The starting design is a 94-residue minibinder that lays a β-sheet across a mostly helical face of a siderophore-interacting protein from Clostridium. Every structure and outcome described here is computed, and no binding has been measured.

Target sequence: MDKELFRKTEGALYNYKTLIAEVENLKIAIAEEKKEYKGCSAITYEEKTAPTNKFNSTVENEVMTKDKQLSRLNEELEIKQLSIQRIENALEPLVDREKEIVELKYFKKLKTWEMVGERVNLSGDYCRNLGKDIIERVSKILFIEKCI

Starting design: DDDDEVVELENDNVLISVSPIAFEDEDDDDYFELFNMKGRNKEDDDGFFFALVWYEVGDDDEKKVFFYFEEIVNIDEEDLKEAKELFKEWVEER

Structure prediction before any mutation:
Amino acid sequence: MDKELFRKTEGALYNYKTLIAEVENLKIAIAEEKKEYKGCSAITYEEKTAPTNKFNSTVENEVMTKDKQLSRLNEELEIKQLSIQRIENALEPLVDREKEIVELKYFKKLKTWEMVGERVNLSGDYCRNLGKDIIERVSKILFIEKCI
Amino acid sequence: DDDDEVVELENDNVLISVSPIAFEDEDDDDYFELFNMKGRNKEDDDGFFFALVWYEVGDDDEKKVFFYFEEIVNIDEEDLKEAKELFKEWVEER
């Protein structure tokens, strides 16, 4: 198996719980930006700033900045949601013991395979070898374009 | 020793955040360390990227650095090159 593909697969699993948390916080940030955007529009009707022939409105600059912010937040949200779905799809064929190994090593990030083995009543070496087999199978689904 | 902490690196054009993910040593000769890297251009607020990055140490203690950009949004090649150099320089100091 390609060593680079192996490491990419491990990285994706290690990052899974972080992706879940980031998606929830992105949803909150998007909701908060939408409230500020509507408030900014209301200020525009009330302020009556001293306009010139040149673009000089602070409110217009704030609206343009908020539109870019919302676009960036929504794009990041979509990308991370797809990444989560790809990981979940790749984990679906694993049997319960294999999912437990993934949970302990990659989601809970136990530092050693010996610690994983203690949790599942197996040797550290057995868990390490099973982990390698799991990554090989997950990588073929997670990075399907590299295997076709 | 603060090896598990998030590190922020920057130059005039880019800002990156490097977070340790994992660390593995299968043999004395196959040491590697994996990070989450996020970044943006400091002047352009609609661009960002995120990547998995790692280095490996071989028999000769040479560090080889690898980048896998998961997504790049409105970041040009010059800024990506600068982000890579920031990470490479940081790795050499470790």

The binder's Ile21 and Ala22 rest on target Tyr14, while its Phe32, Leu52 and Trp54 cover the target helix from Glu4 to Gly11. Binder Phe48, Phe50 and Val73 meet a second helical stretch, from Arg72 to Lys80. Polar links include a hydrogen bond from binder Asn36 to target Asn15 and a salt bridge from binder Lys38 to target Glu22.

## Candidate 1: position 50

The first mutation is phenylalanine 50 to leucine, where the binder's ring lies against target Ile79 and Lys80. In silico, the candidate is level with the starting design, which is retained. Leucine only grazes those residues, suggesting that close aromatic contact here is dispensable.

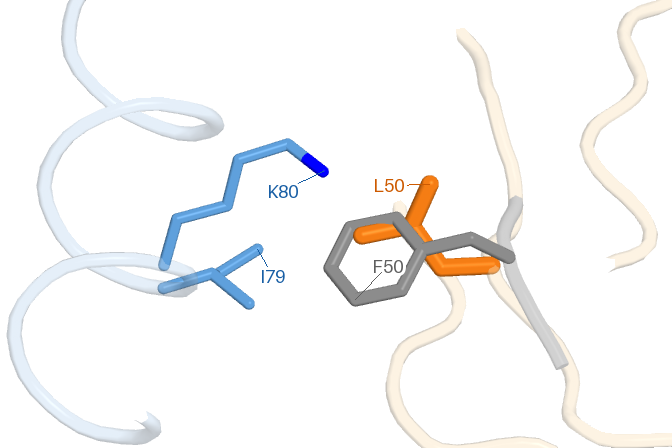
Phenylalanine 50 to leucine near target Ile79 and Lys80, with the old side chain gray, the new one orange and the target's residues blue. Dashes in these pictures mark polar contacts in a single prediction; the description keeps to bonds found in a majority of the models.

## Candidate 2: position 34

Binder Leu34 lightly brushes target Arg7, Gly11 and Tyr14. Mutating leucine 34 to glutamate gives a candidate that underperforms by a wide margin in silico and is dropped. No reliable pose emerges, so any explanation is tentative, but a carboxylate may be costly to bury beside a glycine and an aromatic ring.

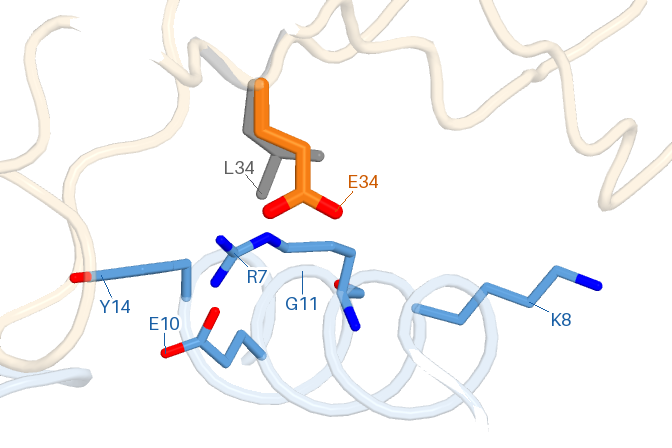
Leucine 34 to glutamate, overlaid on the earlier pose, with target Arg7, Lys8, Glu10, Gly11 and Tyr14.

## Candidate 3: position 73

Next comes valine 73 to tyrosine, at a binder position touching target Glu75. This candidate outperforms the start in silico and becomes the best design so far. Tyrosine reaches target Arg72 as well as Glu75, and its broad ring probably covers their aliphatic stems better. Binder Glu71 also gains a salt bridge to target Lys80, though it nears the like-charged Glu76.

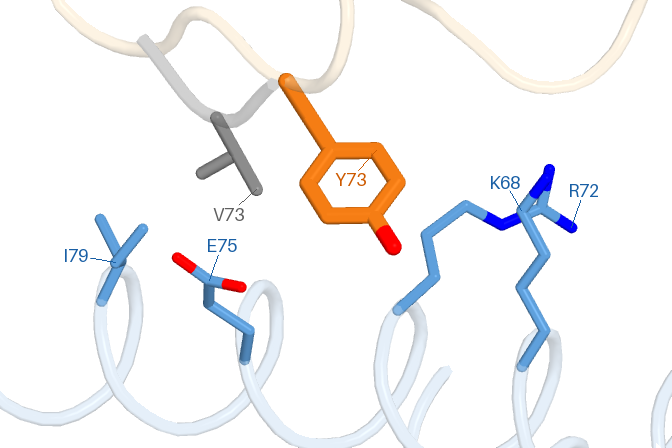
Valine 73 to tyrosine, with target Lys68, Arg72, Glu75 and Ile79.

## Candidate 4: position 32

The mutation phenylalanine 32 to proline replaces a binder ring resting on target Arg7. The result underperforms the best design so far in silico and is discarded. Proline still contacts Arg7 and adds a backbone hydrogen bond to it, but the pose shifts and binder Glu26 loses its salt bridge to that arginine. Proline's poor fit in a β-strand may be responsible.

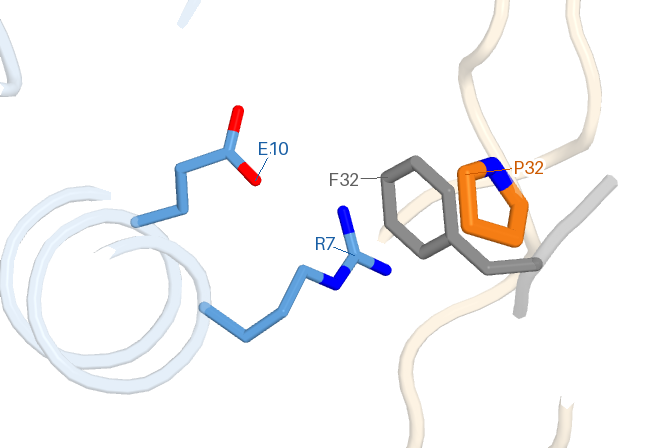
Phenylalanine 32 to proline, with target Arg7 and Glu10.

## Candidate 5: position 73

Binder Tyr73 spans target Arg72 and Glu75, and the mutation is tyrosine 73 to glutamate. In silico the candidate underperforms, so tyrosine stays. The new carboxylate sits near that of target Glu75, and binder Phe48 loses contact with target Arg72 and Glu76. Charge repulsion and lost coverage are both plausible causes.

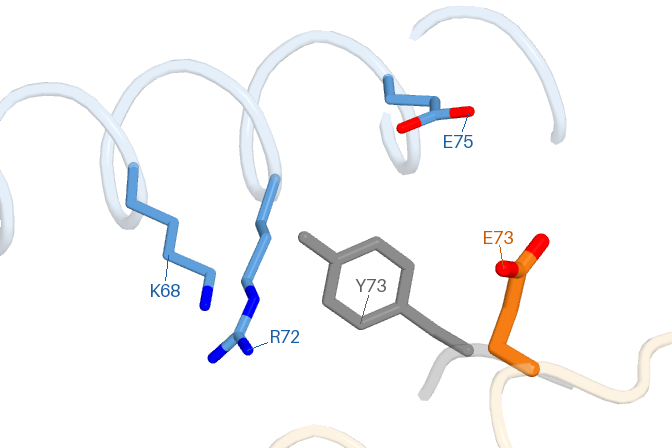
Tyrosine 73 to glutamate, with target Lys68, Arg72 and Glu75.

## Candidate 6: position 34

In the best design so far, binder Leu34 leans on target Tyr14. With leucine 34 to phenylalanine, the candidate strongly outperforms that design in silico and replaces it. The ring contacts target Arg7, Gly11 and Tyr14, probably filling the space left by glycine's lack of a side chain. The pose also shifts: binder Ile21 gains a backbone hydrogen bond to target Lys109, and binder Lys38 trades target Glu22 for Glu76.

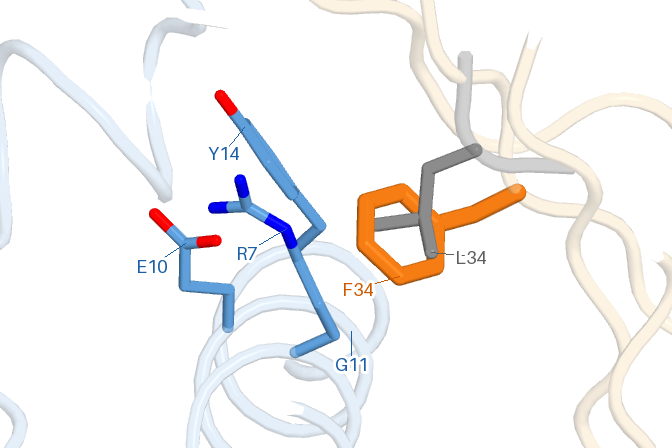
Leucine 34 to phenylalanine, with target Arg7, Glu10, Gly11 and Tyr14.

## Candidate 7: position 49

Binder Phe49 has no consistent contact with the target. The mutation phenylalanine 49 to glutamine underperforms in silico and is not kept. Glutamine only skims target Glu22, Glu76 and Lys80, while binder Lys38 loses its salt bridge to Glu76. The phenylalanine may support the binder's own fold, although the contacts cannot establish this.

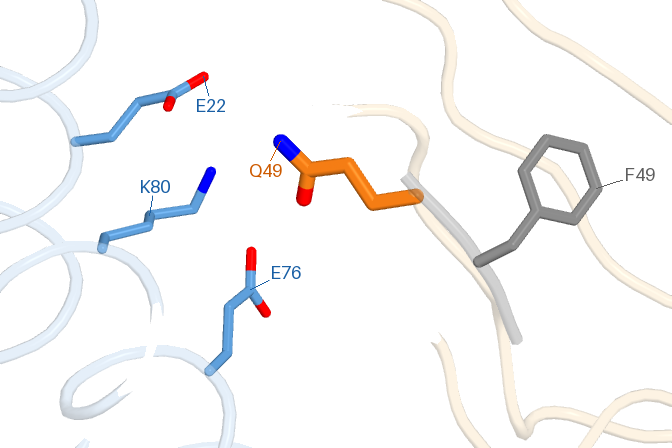
Phenylalanine 49 to glutamine, with target Glu22, Glu76 and Lys80.

## Candidate 8: position 26

From a binder loop, Glu26 touches target Thr112 and Trp113, hydrogen-bonds to the Trp113 backbone and forms a salt bridge with Arg128. Shortening glutamate 26 to aspartate makes no appreciable difference in silico, and glutamate remains. Aspartate keeps only the salt bridge, which suggests that the charge matters most.

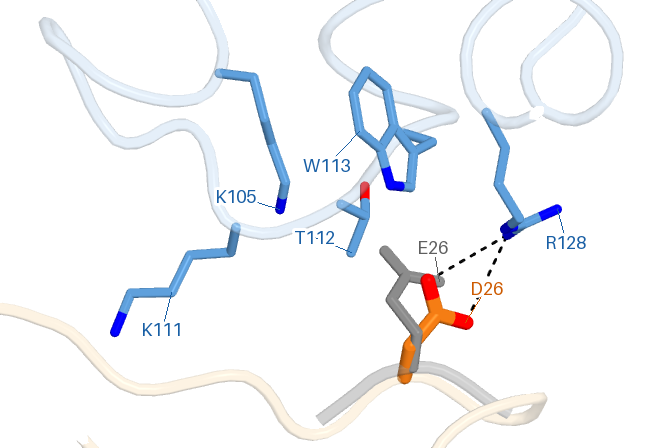
Glutamate 26 to aspartate, with target Lys105, Lys111, Thr112, Trp113 and Arg128.

## Candidate 9: position 24

The mutation glutamate 24 to aspartate alters a binder residue that lies against target Tyr14, hydrogen-bonds to it and sits near the like-charged Glu10. The candidate matches the best design so far in silico without displacing it. Aspartate is only marginally in contact with target Tyr14 and Lys105, so relief from repulsion may offset the lost hydrogen bond.

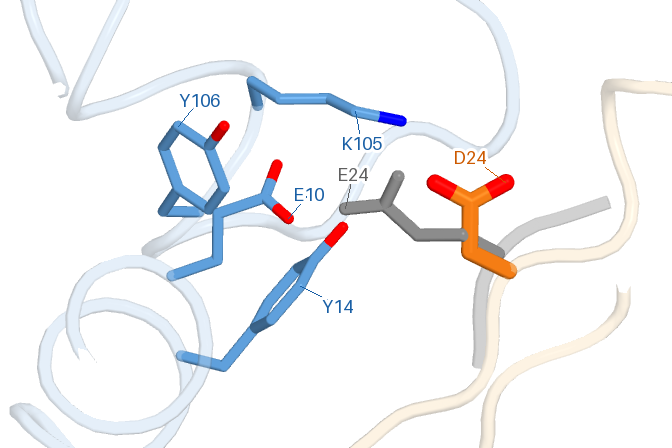
Glutamate 24 to aspartate, with target Glu10, Tyr14, Lys105 and Tyr106.

## Candidate 10: position 32

Binder Phe32 still rests on target Arg7 when the mutation phenylalanine 32 to tyrosine is made. The candidate outperforms in silico and is carried forward. Its ring keeps Arg7 and now also meets target Glu10, with which the tyrosine forms a hydrogen bond. The added hydroxyl likely supplies a polar partner without sacrificing aromatic contact.

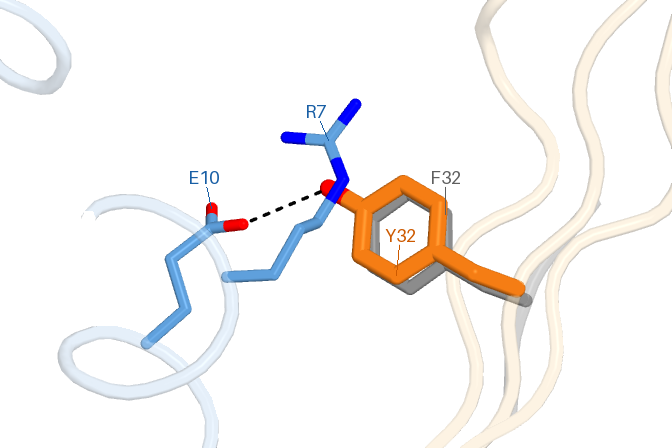
Phenylalanine 32 to tyrosine, with target Arg7 and Glu10.

## Candidate 11: position 23

Here the mutation is phenylalanine 23 to glutamate, at a binder position with no lasting target contact. In silico performance is essentially unchanged, and phenylalanine is retained. Glutamate does not engage the target either, which probably explains the tolerance.

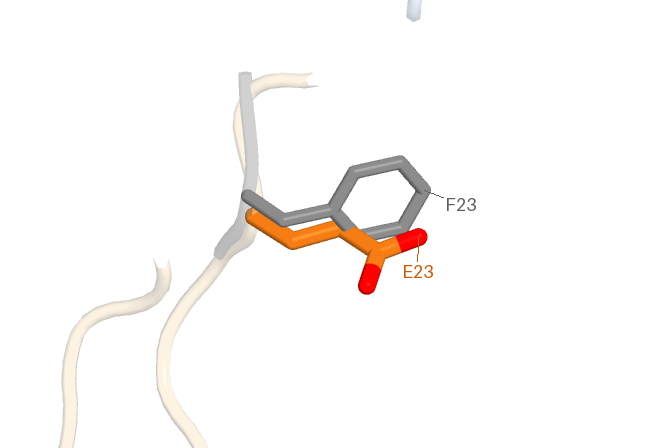
Phenylalanine 23 to glutamate, with no target residue close enough to be drawn.

## Candidate 12: position 22

The methyl group of binder Ala22 sits against target Tyr14, and alanine 22 to glycine removes it. The candidate underperforms severely in silico and is set aside. Glycine hardly reaches Tyr14, although the backbone of binder Phe23 gains a hydrogen bond to it. Losing a snug contact and loosening the strand could both contribute.

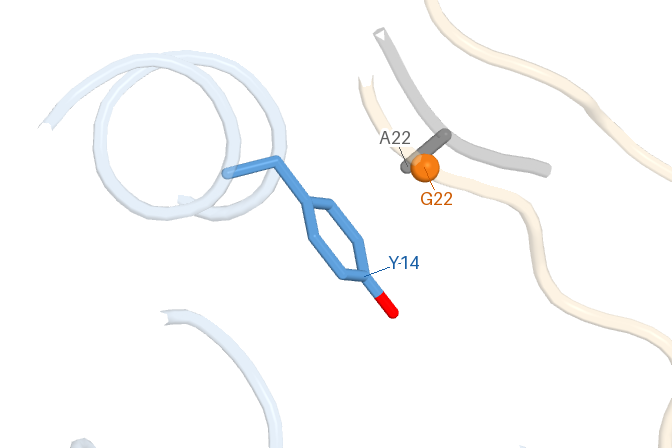
Alanine 22 to glycine, with target Tyr14.

## Candidate 13: position 26

The mutation glutamate 26 to histidine replaces the binder's link to target Thr112, the Trp113 backbone and Arg128. This candidate underperforms in silico, leaving glutamate in place. Histidine makes only glancing contact with target Glu10 and Trp113. Since aspartate was tolerated, the missing salt bridge to Arg128 is the likeliest cause.

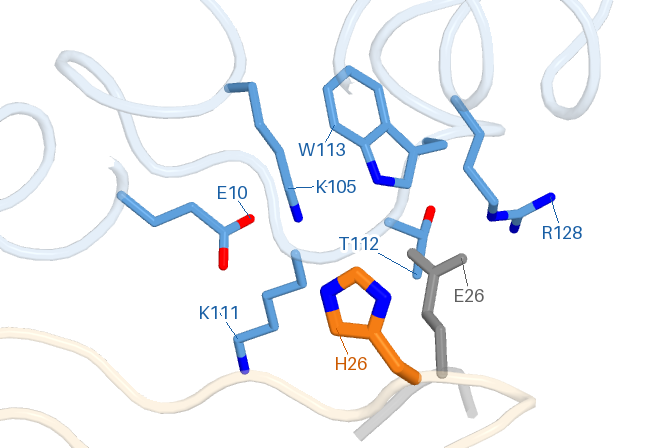
Glutamate 26 to histidine, with target Glu10, Lys105, Lys111, Thr112, Trp113 and Arg128.

## Candidate 14: position 22

With binder Ala22 still against target Tyr14, the next mutation is alanine 22 to glutamate. In silico it underperforms heavily and is rejected. The prediction settles on no dependable pose, perhaps because a long, charged side chain cannot fit where a methyl group did.

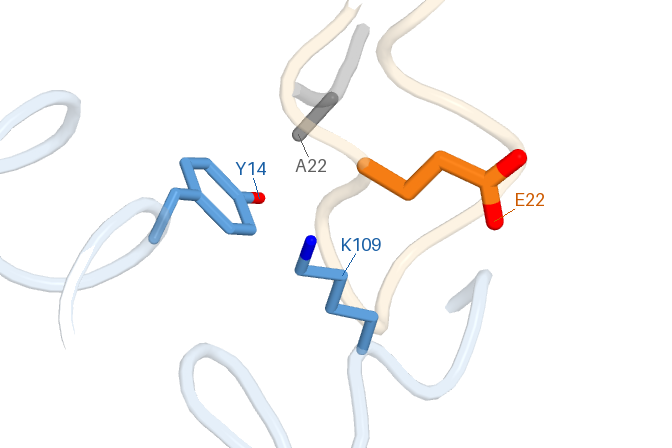
Alanine 22 to glutamate, overlaid on the earlier pose, with target Tyr14 and Lys109.

## Candidate 15: position 40

Binder Arg40 makes no persistent contact with the target. After the mutation arginine 40 to tyrosine, the candidate is on a par with the best design so far in silico, and arginine stays. Tyrosine just brushes target Arg72, apparently too lightly to matter.

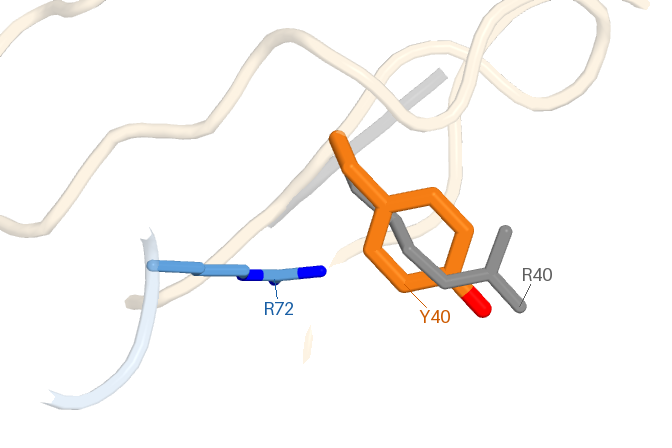
Arginine 40 to tyrosine, with target Arg72.

## Candidate 16: position 22

The mutation alanine 22 to valine enlarges the binder side chain facing target Tyr14. It underperforms in silico, and alanine is kept. Valine loses the Tyr14 contact and only grazes target Lys109. Binder Glu24 and Glu26 lose polar links to the target as Asp25 and Asp27 gain others, suggesting that the extra bulk displaces this segment. With the glycine and glutamate results, this points to a space sized for alanine.

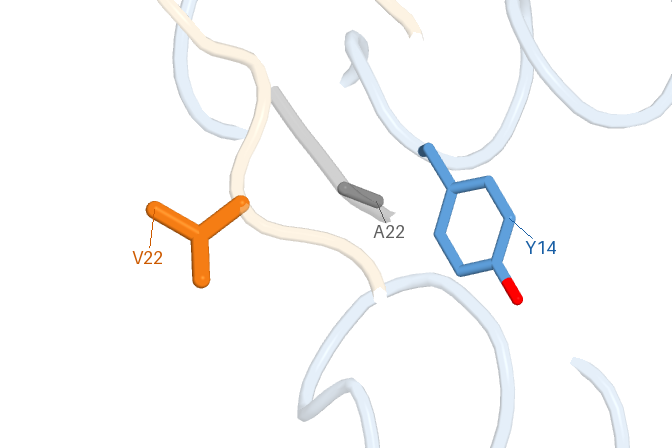
Alanine 22 to valine, with target Tyr14.

## Candidate 17: position 48

Binder Phe48 now lies against target Glu75, and the mutation is phenylalanine 48 to glutamine. The two designs are comparable in silico, so phenylalanine remains. Glutamine contacts target Arg72 and hydrogen-bonds to its backbone, plausibly compensating for the lost ring.

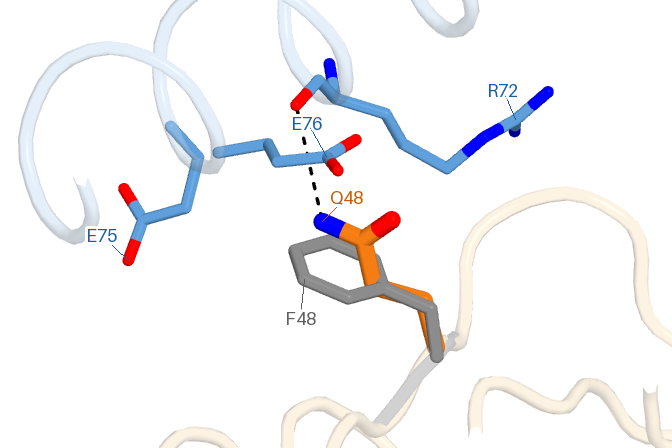
Phenylalanine 48 to glutamine, with target Arg72, Glu75 and Glu76.

## The resulting design

The best design overall is candidate 10, which combines valine 73 to tyrosine, leucine 34 to phenylalanine and phenylalanine 32 to tyrosine. It far outperforms the start in silico, and its interface is predicted with confidence.

Final design: DDDDEVVELENDNVLISVSPIAFEDEDDDDYYEFFNMKGRNKEDDDGFFFALVWYEVGDDDEKKVFFYFEEIYNIDEEDLKEAKELFKEWVEER

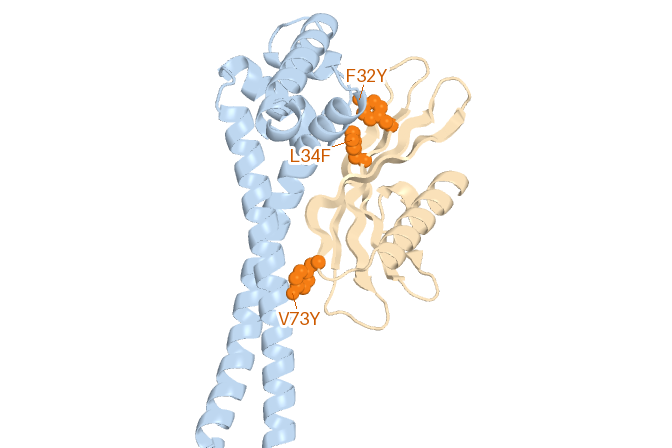
The whole final complex, with the target pale blue, the binder pale orange and the side chains that differ from the start as orange spheres.

The predictions favor a binder that closely covers the target helix from Arg7 to Tyr14. This calls for phenylalanine at binder position 34 over target Gly11, tyrosine at 32 to meet target Arg7 and Glu10, and alanine at 22 against target Tyr14. Binder Ile21, Leu52 and Trp54 extend this surface, though they were never varied. An acidic residue at binder position 26 is favored for pairing with target Arg128. Tyrosine is preferred at 73, although it is not among the final model's main contacts.

Binder positions 23, 24, 40, 48 and 50 each tolerate the substitution tried. The predictions disfavor glutamate at 34 or 73, proline at 32, histidine at 26, glutamine at 49, and either shrinking or enlarging the alanine at 22.